# Reading the interface of a minibinder against a phage head-tail joining protein

The surface this binder covers on its target, a phage head-tail joining protein, is made mostly of beta strands, with a few loop residues alongside. It mixes aromatic, small polar and charged side chains. The binder is a helical miniprotein of 78 residues.

Target sequence: MTGRIKVIRKKTEVVDGRRQQVSSTFYECWCEVQDLATNEKYTALQTGLENTIVFKVRNCKKIEEIRLNLKEFYAEYKGTEFKIYNASPMVSDNRRVLLKCRAGA

Starting binder: SLRELKRELRYYFRLLKAAKNDPKKRKEIGIIMAKLIVKKMPARYYSEGIELIWAAQDVADGEEPDEELEKRFNEIPN

This is the structural model for those sequences.
């Protein structure tokens, strides 16, 4: 299924002498929406990752930044924000990356 | 229809080739092509559609040669 996601970057900044989280849209792209493979679903269920979604995207400089700073990045899809917990190049085609995401608490 | 979509995409593909020295125009054309594919590509050709969207984006961004887009375009049935 073809979709569109916004990748949100969240950083802690000092504003008026106070620490606060600042969110910004870092990247917006087209994707293929997928489910986890069956074996990964079993692992996700065992670790409490029931609301998992995967976005297949093209690999580019923006995605590389996401991979290198993963803890700062979230994906927004259809009004729902997901935490990106893994960003792996595909084994068969490293020009594509799987963004493995779970719904936030 | 698929025939109408392919006619529109051929037009924008020719515009893309003509704009090889204009990065801003190439990006605009790539966005237009992606939106057309999202709107008009039949569900039975979903895989071909997303590959064409990515090829259009890569070519428009200068990451791939125009021939890659032409290859993907020719994989769509008439």
């Amino acid at each position: 299924m073809t979709g569109r996601i916004k990748v949100i970057r969240k950083k802690t900044e000092v504003v008026d002498g106070r620490r606060q989280q600042v969110s910004s849209t870092f990247y917006e792209c087209w994707c293929e929406v997928q489910d986890l493979a069956t074996n990964e679903k079993y692992t996700a269920l065992q670790t409490g990752l029931e609301n998992t979604i995967v976005f297949k995207v093209r690999n580019c400089k923006k995605i590389e930044e996401i991979r290198l700073n993963l803890k700062e990045f979230y994906a927004e899809y259809k009004g729902t924000e997901f935490k990106i917990y893994n960003a792996s190049p595909m084994v068969s085609d490293n020009r594509r990356v799987l963004l493995k995401c779970r719904a936030g608490a | 229809s698929l025939r109408e979509l392919k006619r529109e995409l051929r037009y924008y593909f020719r515009l893309l080739k003509a704009a090889k020295n204009d990065p801003k125009k190439r990006k605009e054309i790539g966005i237009i092509m992606a939106k057309l594919i999202v709107k008009k590509m039949p569900a039975r050709y979903y895989s071909e559609g997303i590959e064409l969207i990515w090829a259009a984006q890569d070519v428009a961004d200068g990451e791939e040669p125009d021939e890659e887009l032409e290859k993907r375009f020719n994989e769509i049935p008439n």

All structures and binding effects described here are computed, and none has been measured. Each variant is made from and compared with the parent, meaning the best design up to that point.

## Helix 3 and the adjoining loop

Q: What do I50V and D58E do to the starting binder?

A: Together they are predicted to be deleterious, so the start remains the parent. One replacement shortens a hydrophobic side chain in helix 3, and the other lengthens an acidic one. Neither design can be placed reliably on the target, so contacts cannot explain the difference.

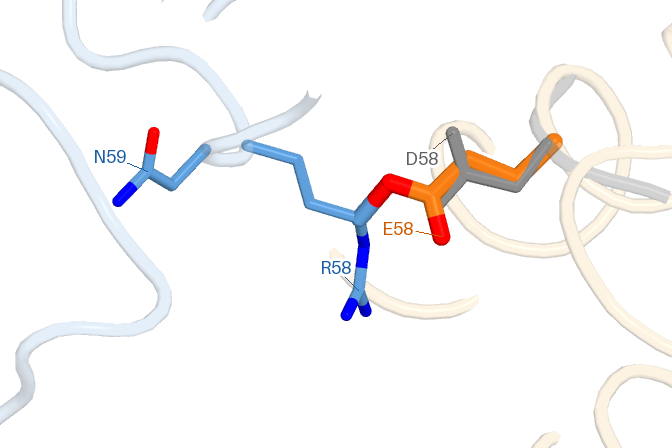
D58E near target Arg58 and Asn59, with the old binder laid onto the new pose; in close-ups the old side chain is gray, the new one orange and target residues blue. Dashes in these pictures mark polar contacts in a single prediction; some don't hold up in repeat predictions, and the text doesn't count them.

Q: How does I50M fare alongside E63D?

A: Predicted binding is greatly improved, and this variant becomes the parent. The binder now has a well-defined position: its Met50 rests against target Thr2, Cys31 and Glu32, while its loop residue Asp63 forms a salt bridge with target Arg58. Flexible methionine may fit where branched isoleucine cannot, and the shorter acid may place its charge better, but their contributions cannot be separated.

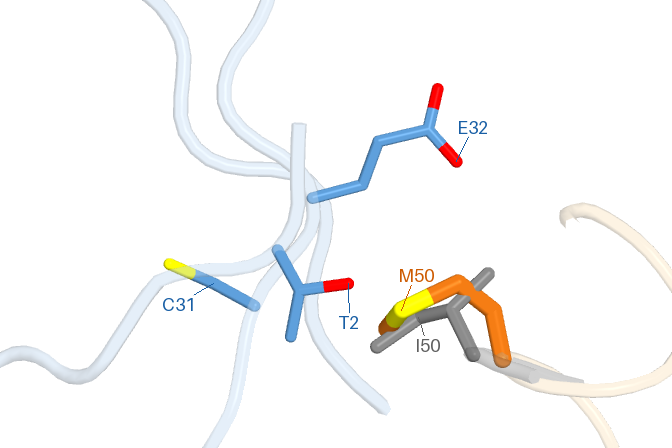
I50M with target Thr2, Cys31 and Glu32.

## Helices 2 and 4

Q: What about I31V in helix 2 with R72A in helix 4?

A: The pair is predicted to be beneficial, and both are carried forward. Binder Val31 grazes target Arg4 and Trp30, where Ile31 has no lasting contact. Binder Arg72 sits near target Arg95, and alanine removes that positive charge without making a contact of its own. Relief of repulsion is a plausible explanation, though neither replacement is tested alone.

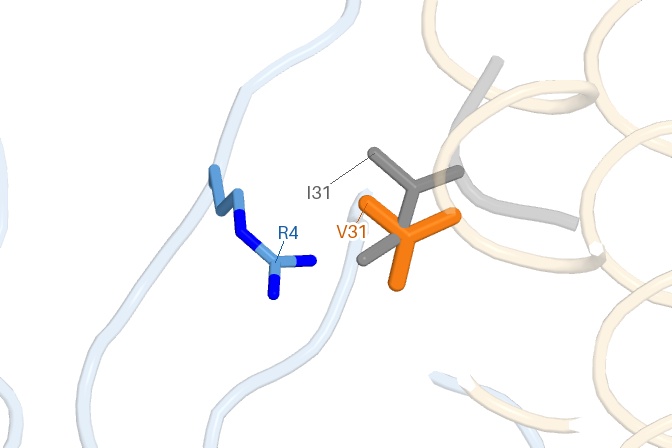
I31V with target Arg4.

Q: Does the charge reversal E75K matter?

A: It is predicted to be neutral, and the parent keeps Glu75. Neither side chain at this helix 4 position steadily engages the target. Binder Asp58 gains some packing against target Arg58, with no evident benefit.

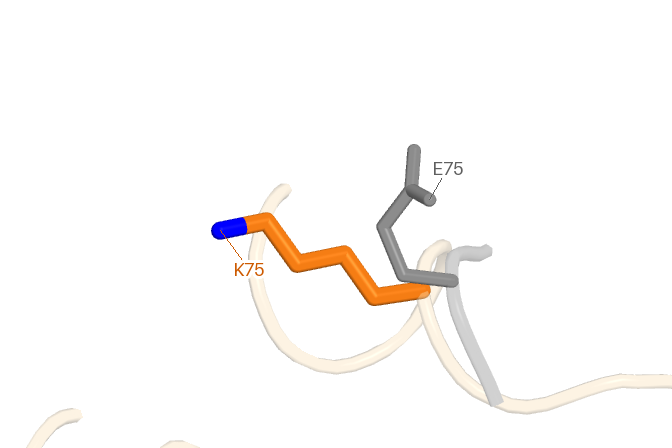
E75K, with no target residue close enough to draw.

## Around the target's arginines and tryptophan

Q: What happens with E51Q?

A: This replacement is predicted to weaken binding and is dropped. In helix 3, binder Glu51 forms salt bridges with target Arg95 and Arg96, whereas Gln51 offers only a hydrogen bond to Arg96. Glutamine is nearly the same size as glutamate, so the negative charge is probably what counts.

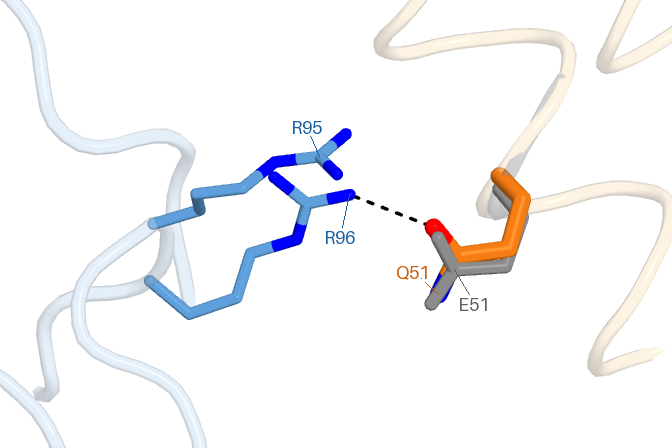
E51Q with target Arg95 and Arg96.

Q: How does A34I compare with the parent?

A: Predicted binding is essentially unchanged, so Ala34 stays in helix 2. Both side chains lie against target Trp30. Binder Lys35 loses its contact with that ring, while gains elsewhere include hydrogen bonds from binder Tyr46 to target Glu32 and from binder Asp61 to target Tyr27. These shifts may offset one another.

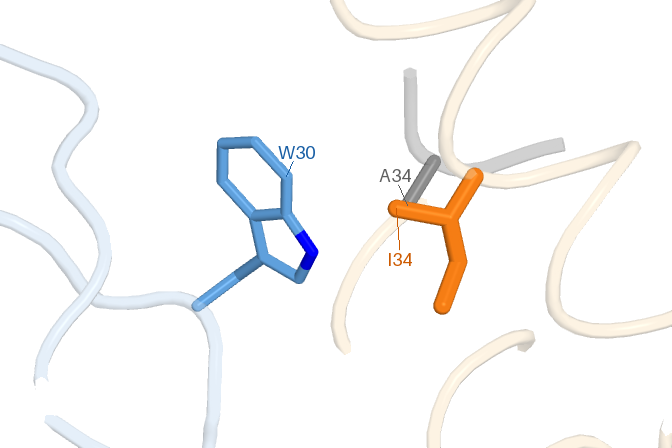
A34I with target Trp30.

Q: What is the effect of D58K with D63L?

A: The variant is far inferior by the score and is set aside. In the parent, Asp58 and Asp63 both form salt bridges with target Arg58. With one made positive and the other hydrophobic, the binder has no dependable placement. Losing both attractions, and bringing a like charge toward the arginine, is the likely cause.

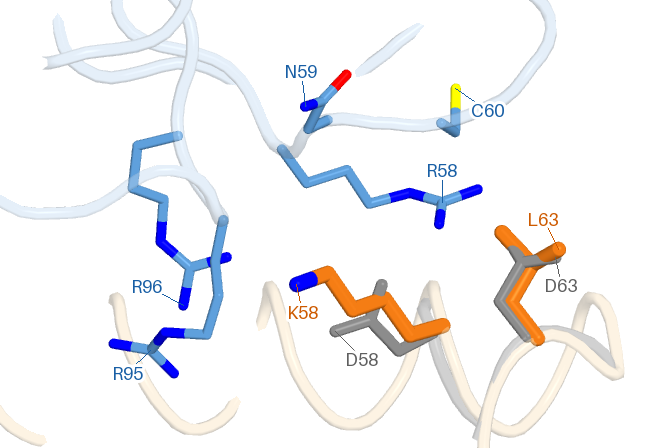
D58K and D63L laid onto the parent's pose, with target Arg58, Asn59, Cys60, Arg95 and Arg96.

Q: And E51L with D61E?

A: These are expected to hurt badly, and neither is kept. Binder Leu51 only brushes target Arg96, giving up the salt bridges to Arg95 and Arg96. Further along helix 3, Glu61 preserves the bridge that Asp61 makes to target Arg58. Taken with E51Q, this points toward position 51, although the longer acid at 61 could also carry a cost.

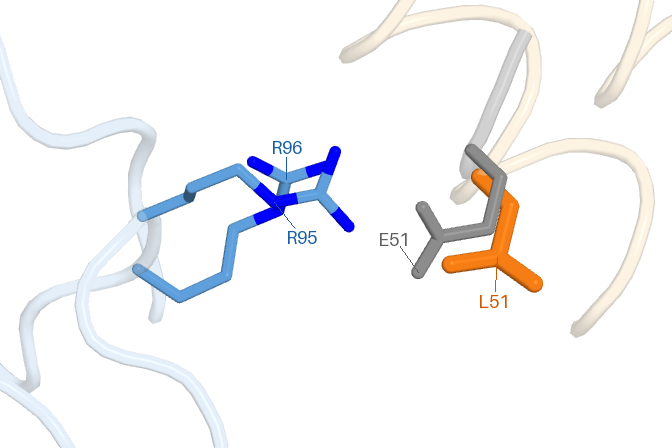
E51L with target Arg95 and Arg96.

## Where the helices meet the strands

Q: What comes of introducing two tyrosines, A34Y and M50Y?

A: Predicted binding is sharply reduced, and the parent stands. Its Ala34 touches target Trp30, and its Met50 lies against target Thr2, Cys31 and Glu32. The variant cannot be positioned with confidence. A rigid ring may be too bulky for either site, or for both.

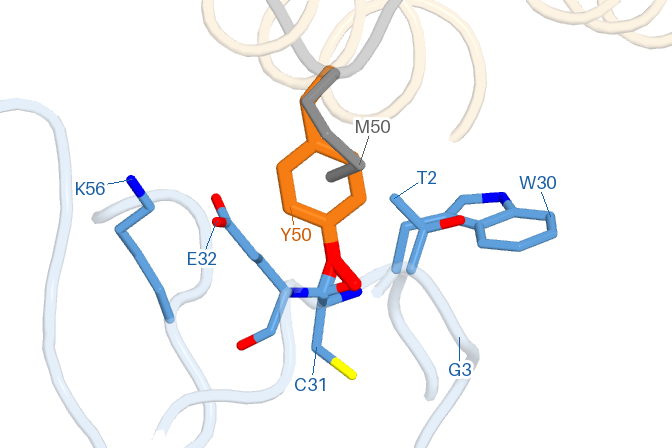
M50Y with nearby target residues, including Thr2, Trp30, Cys31 and Glu32.

Q: Where does Y46R with D61I rank?

A: It is far inferior by the score and is not retained. Binder Tyr46, in helix 3, hydrogen-bonds to the backbone of target Met1 and leans on Met1 and Glu32, while binder Asp61 pairs with target Arg58. Neither new side chain holds a steady contact. Binder Met50 gains contact with target Trp30, but other losses include the salt bridge from binder Asp63, suggesting a disturbance beyond the replaced positions.

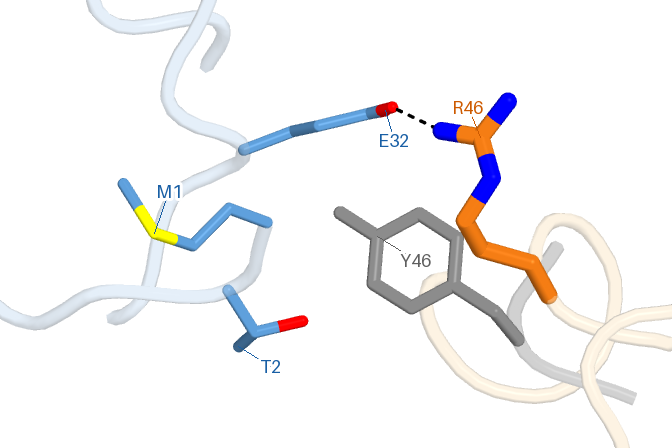
Y46R with target Met1, Thr2 and Glu32.

Q: What does M50K do in combination with D58E?

A: The pair is predicted to be strongly deleterious and is discarded. The parent's Met50 packing and Asp58 salt bridge give way to an uncertain binding arrangement. Lysine may put a charge where a nonpolar chain fits better, and glutamate may reach target Arg58 awkwardly. Both variants containing D58E rank below their parents, but both also alter position 50.

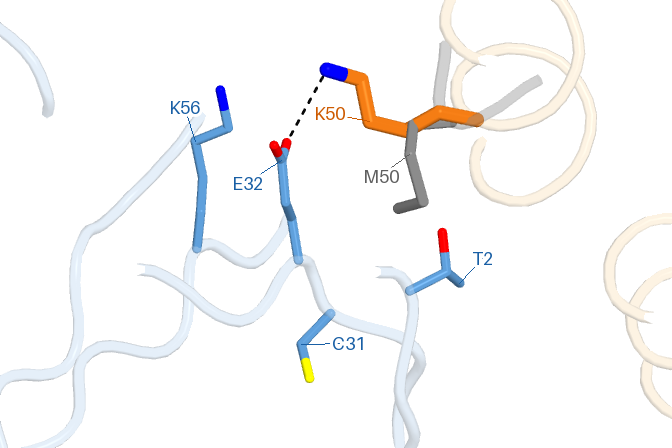
M50K with target Thr2, Cys31, Glu32 and Lys56.

Q: How does A34Y fare with W54Q?

A: This combination is predicted to weaken binding greatly, so the parent is kept. Binder Trp54, in helix 3, spreads across target Glu32, Lys56, Val57, Arg58 and Arg96, whereas the variant has no reliable docking position. Glutamine probably cannot replace that broad ring surface, though Tyr34 might also crowd target Trp30.

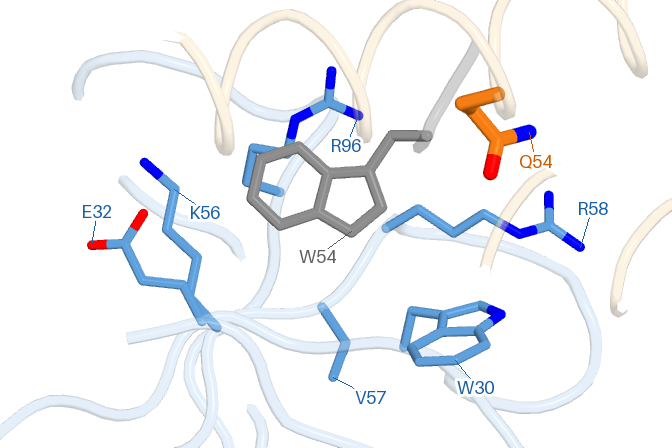
W54Q laid onto the parent's pose, with target Trp30, Glu32, Lys56, Val57, Arg58 and Arg96.

Q: What follows from V31E and A34L in helix 2?

A: They are predicted to be neutral together and are not adopted. Binder Glu31 loses valine's faint contacts with target Arg4 and Trp30, while binder Leu34 still meets Trp30. As with A34I, binder Tyr46 and Asp61 gain hydrogen bonds and Lys35 loses its packing; here binder Trp54 also loses some contact. Position 34 appears to tolerate larger aliphatic side chains.

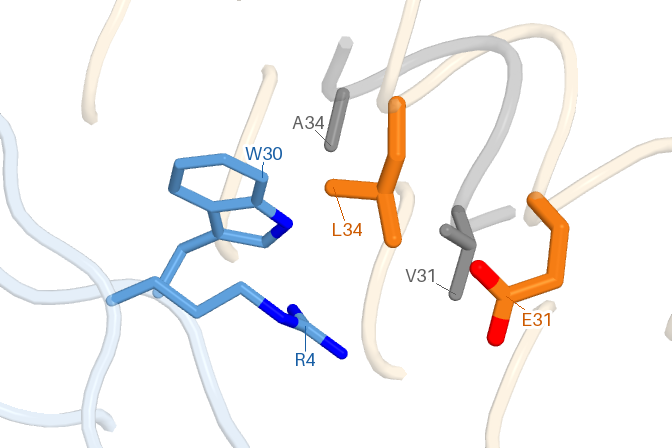
V31E and A34L with target Arg4 and Trp30.

## The binder's loop and helix 3 near target Arg58

Q: What does D63Y do on its own?

A: It is expected to hurt, so Asp63 stays. Tyrosine gives up the salt bridge to target Arg58 and finds no steady partner. Binder Glu51 also loses its bridge to target Arg95, and new hydrogen bonds from binder Tyr46 and Gln57 apparently do not compensate. This supports a role for the loop aspartate itself.

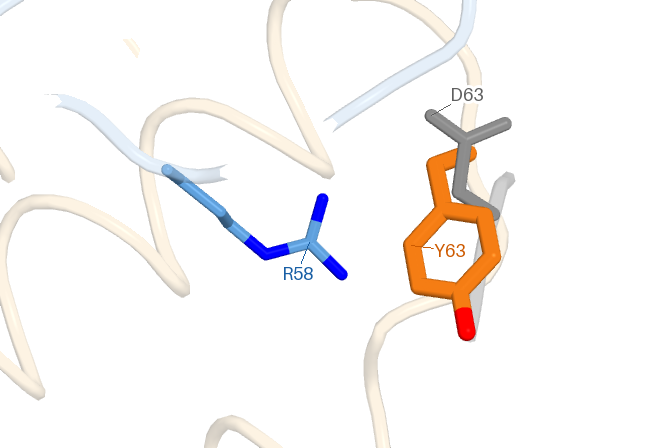
D63Y with target Arg58, the old binder laid onto the new pose.

Q: How about W54Y with D58Y?

A: Predicted binding is much reduced, and neither is carried forward. Binder Tyr54 hydrogen-bonds to the backbone of target Lys56 and still touches Arg58 and Arg96, but covers less of the target than tryptophan. Binder Tyr58 trades a salt bridge for hydrogen bonds to the backbone of target Arg58 and Asn59, plus packing against Arg58 and Cys60. These contacts seem a poor exchange for the larger ring and the charge.

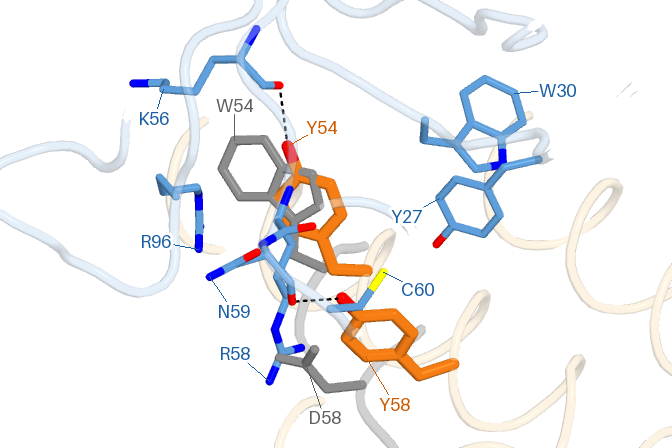
W54Y and D58Y with nearby target residues, including Lys56, Arg58, Asn59, Cys60 and Arg96.

Q: What is the effect of A56I in helix 3?

A: It is predicted to strengthen binding, and the variant becomes the parent. Neither alanine nor isoleucine here makes lasting contact with the target, so the contacts do not explain the gain. Better packing within the binder is one possibility.

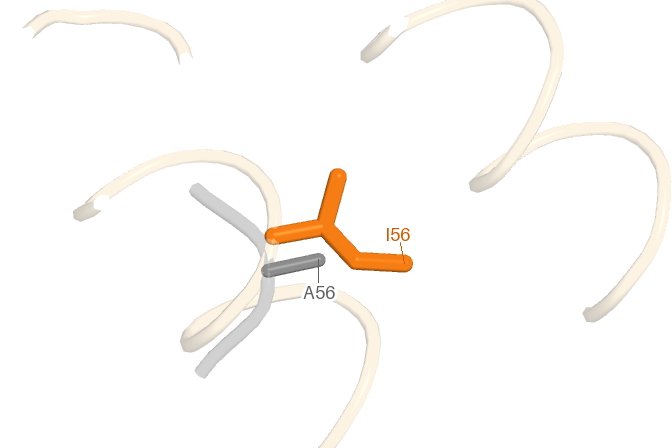
A56I, with no target residue close enough to draw.

## What this target wants from a binder

The best design overall combines I31V, I50M, A56I, E63D and R72A. It is far superior to the start by the score, and its interface is modelled with confidence.

Final binder: SLRELKRELRYYFRLLKAAKNDPKKRKEIGVIMAKLIVKKMPARYYSEGMELIWAIQDVADGDEPDEELEKAFNEIPN

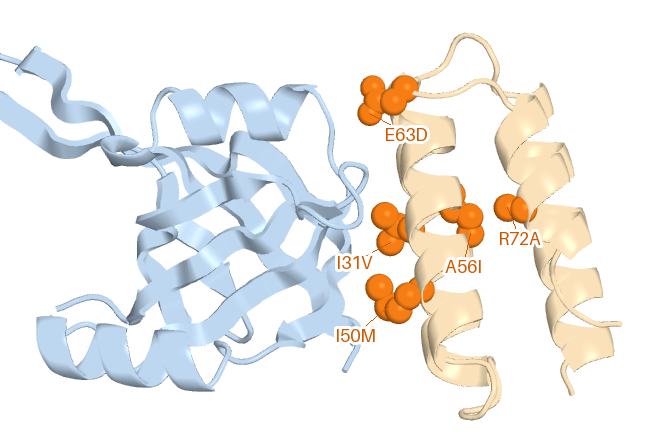
The whole final complex, with the target pale blue, the binder pale orange and side chains that differ from the start as orange spheres.

The predictions favor acidic side chains facing the target's arginines. Binder Glu51 pairs with target Arg95 and Arg96, while binder Asp58, Asp61 and Asp63 gather around target Arg58. Single replacements support Glu51 and Asp63; the evidence for the other two comes from paired changes.

They also favor keeping the packing face of helix 3: a broad tryptophan at 54, a flexible, nonpolar methionine at 50, and a tyrosine at 46, though each is changed only alongside another position. In the final model, binder Tyr46, Trp54 and Gln57 hydrogen-bond to the backbone of target Met1, Trp30 and Glu28, respectively. Binder Ala34, Lys35, Val38 and Ile53 surround target Trp30, and alanine is sufficient at 34. Isoleucine is preferred to alanine at binder position 56 despite having no steady target contact.

The predictions argue against neutralizing or reversing the interface acids, and against shrinking binder Trp54. More tentatively, they disfavor tyrosine at binder positions 34 and 50, lysine at 50, and a positive charge close to target Arg95.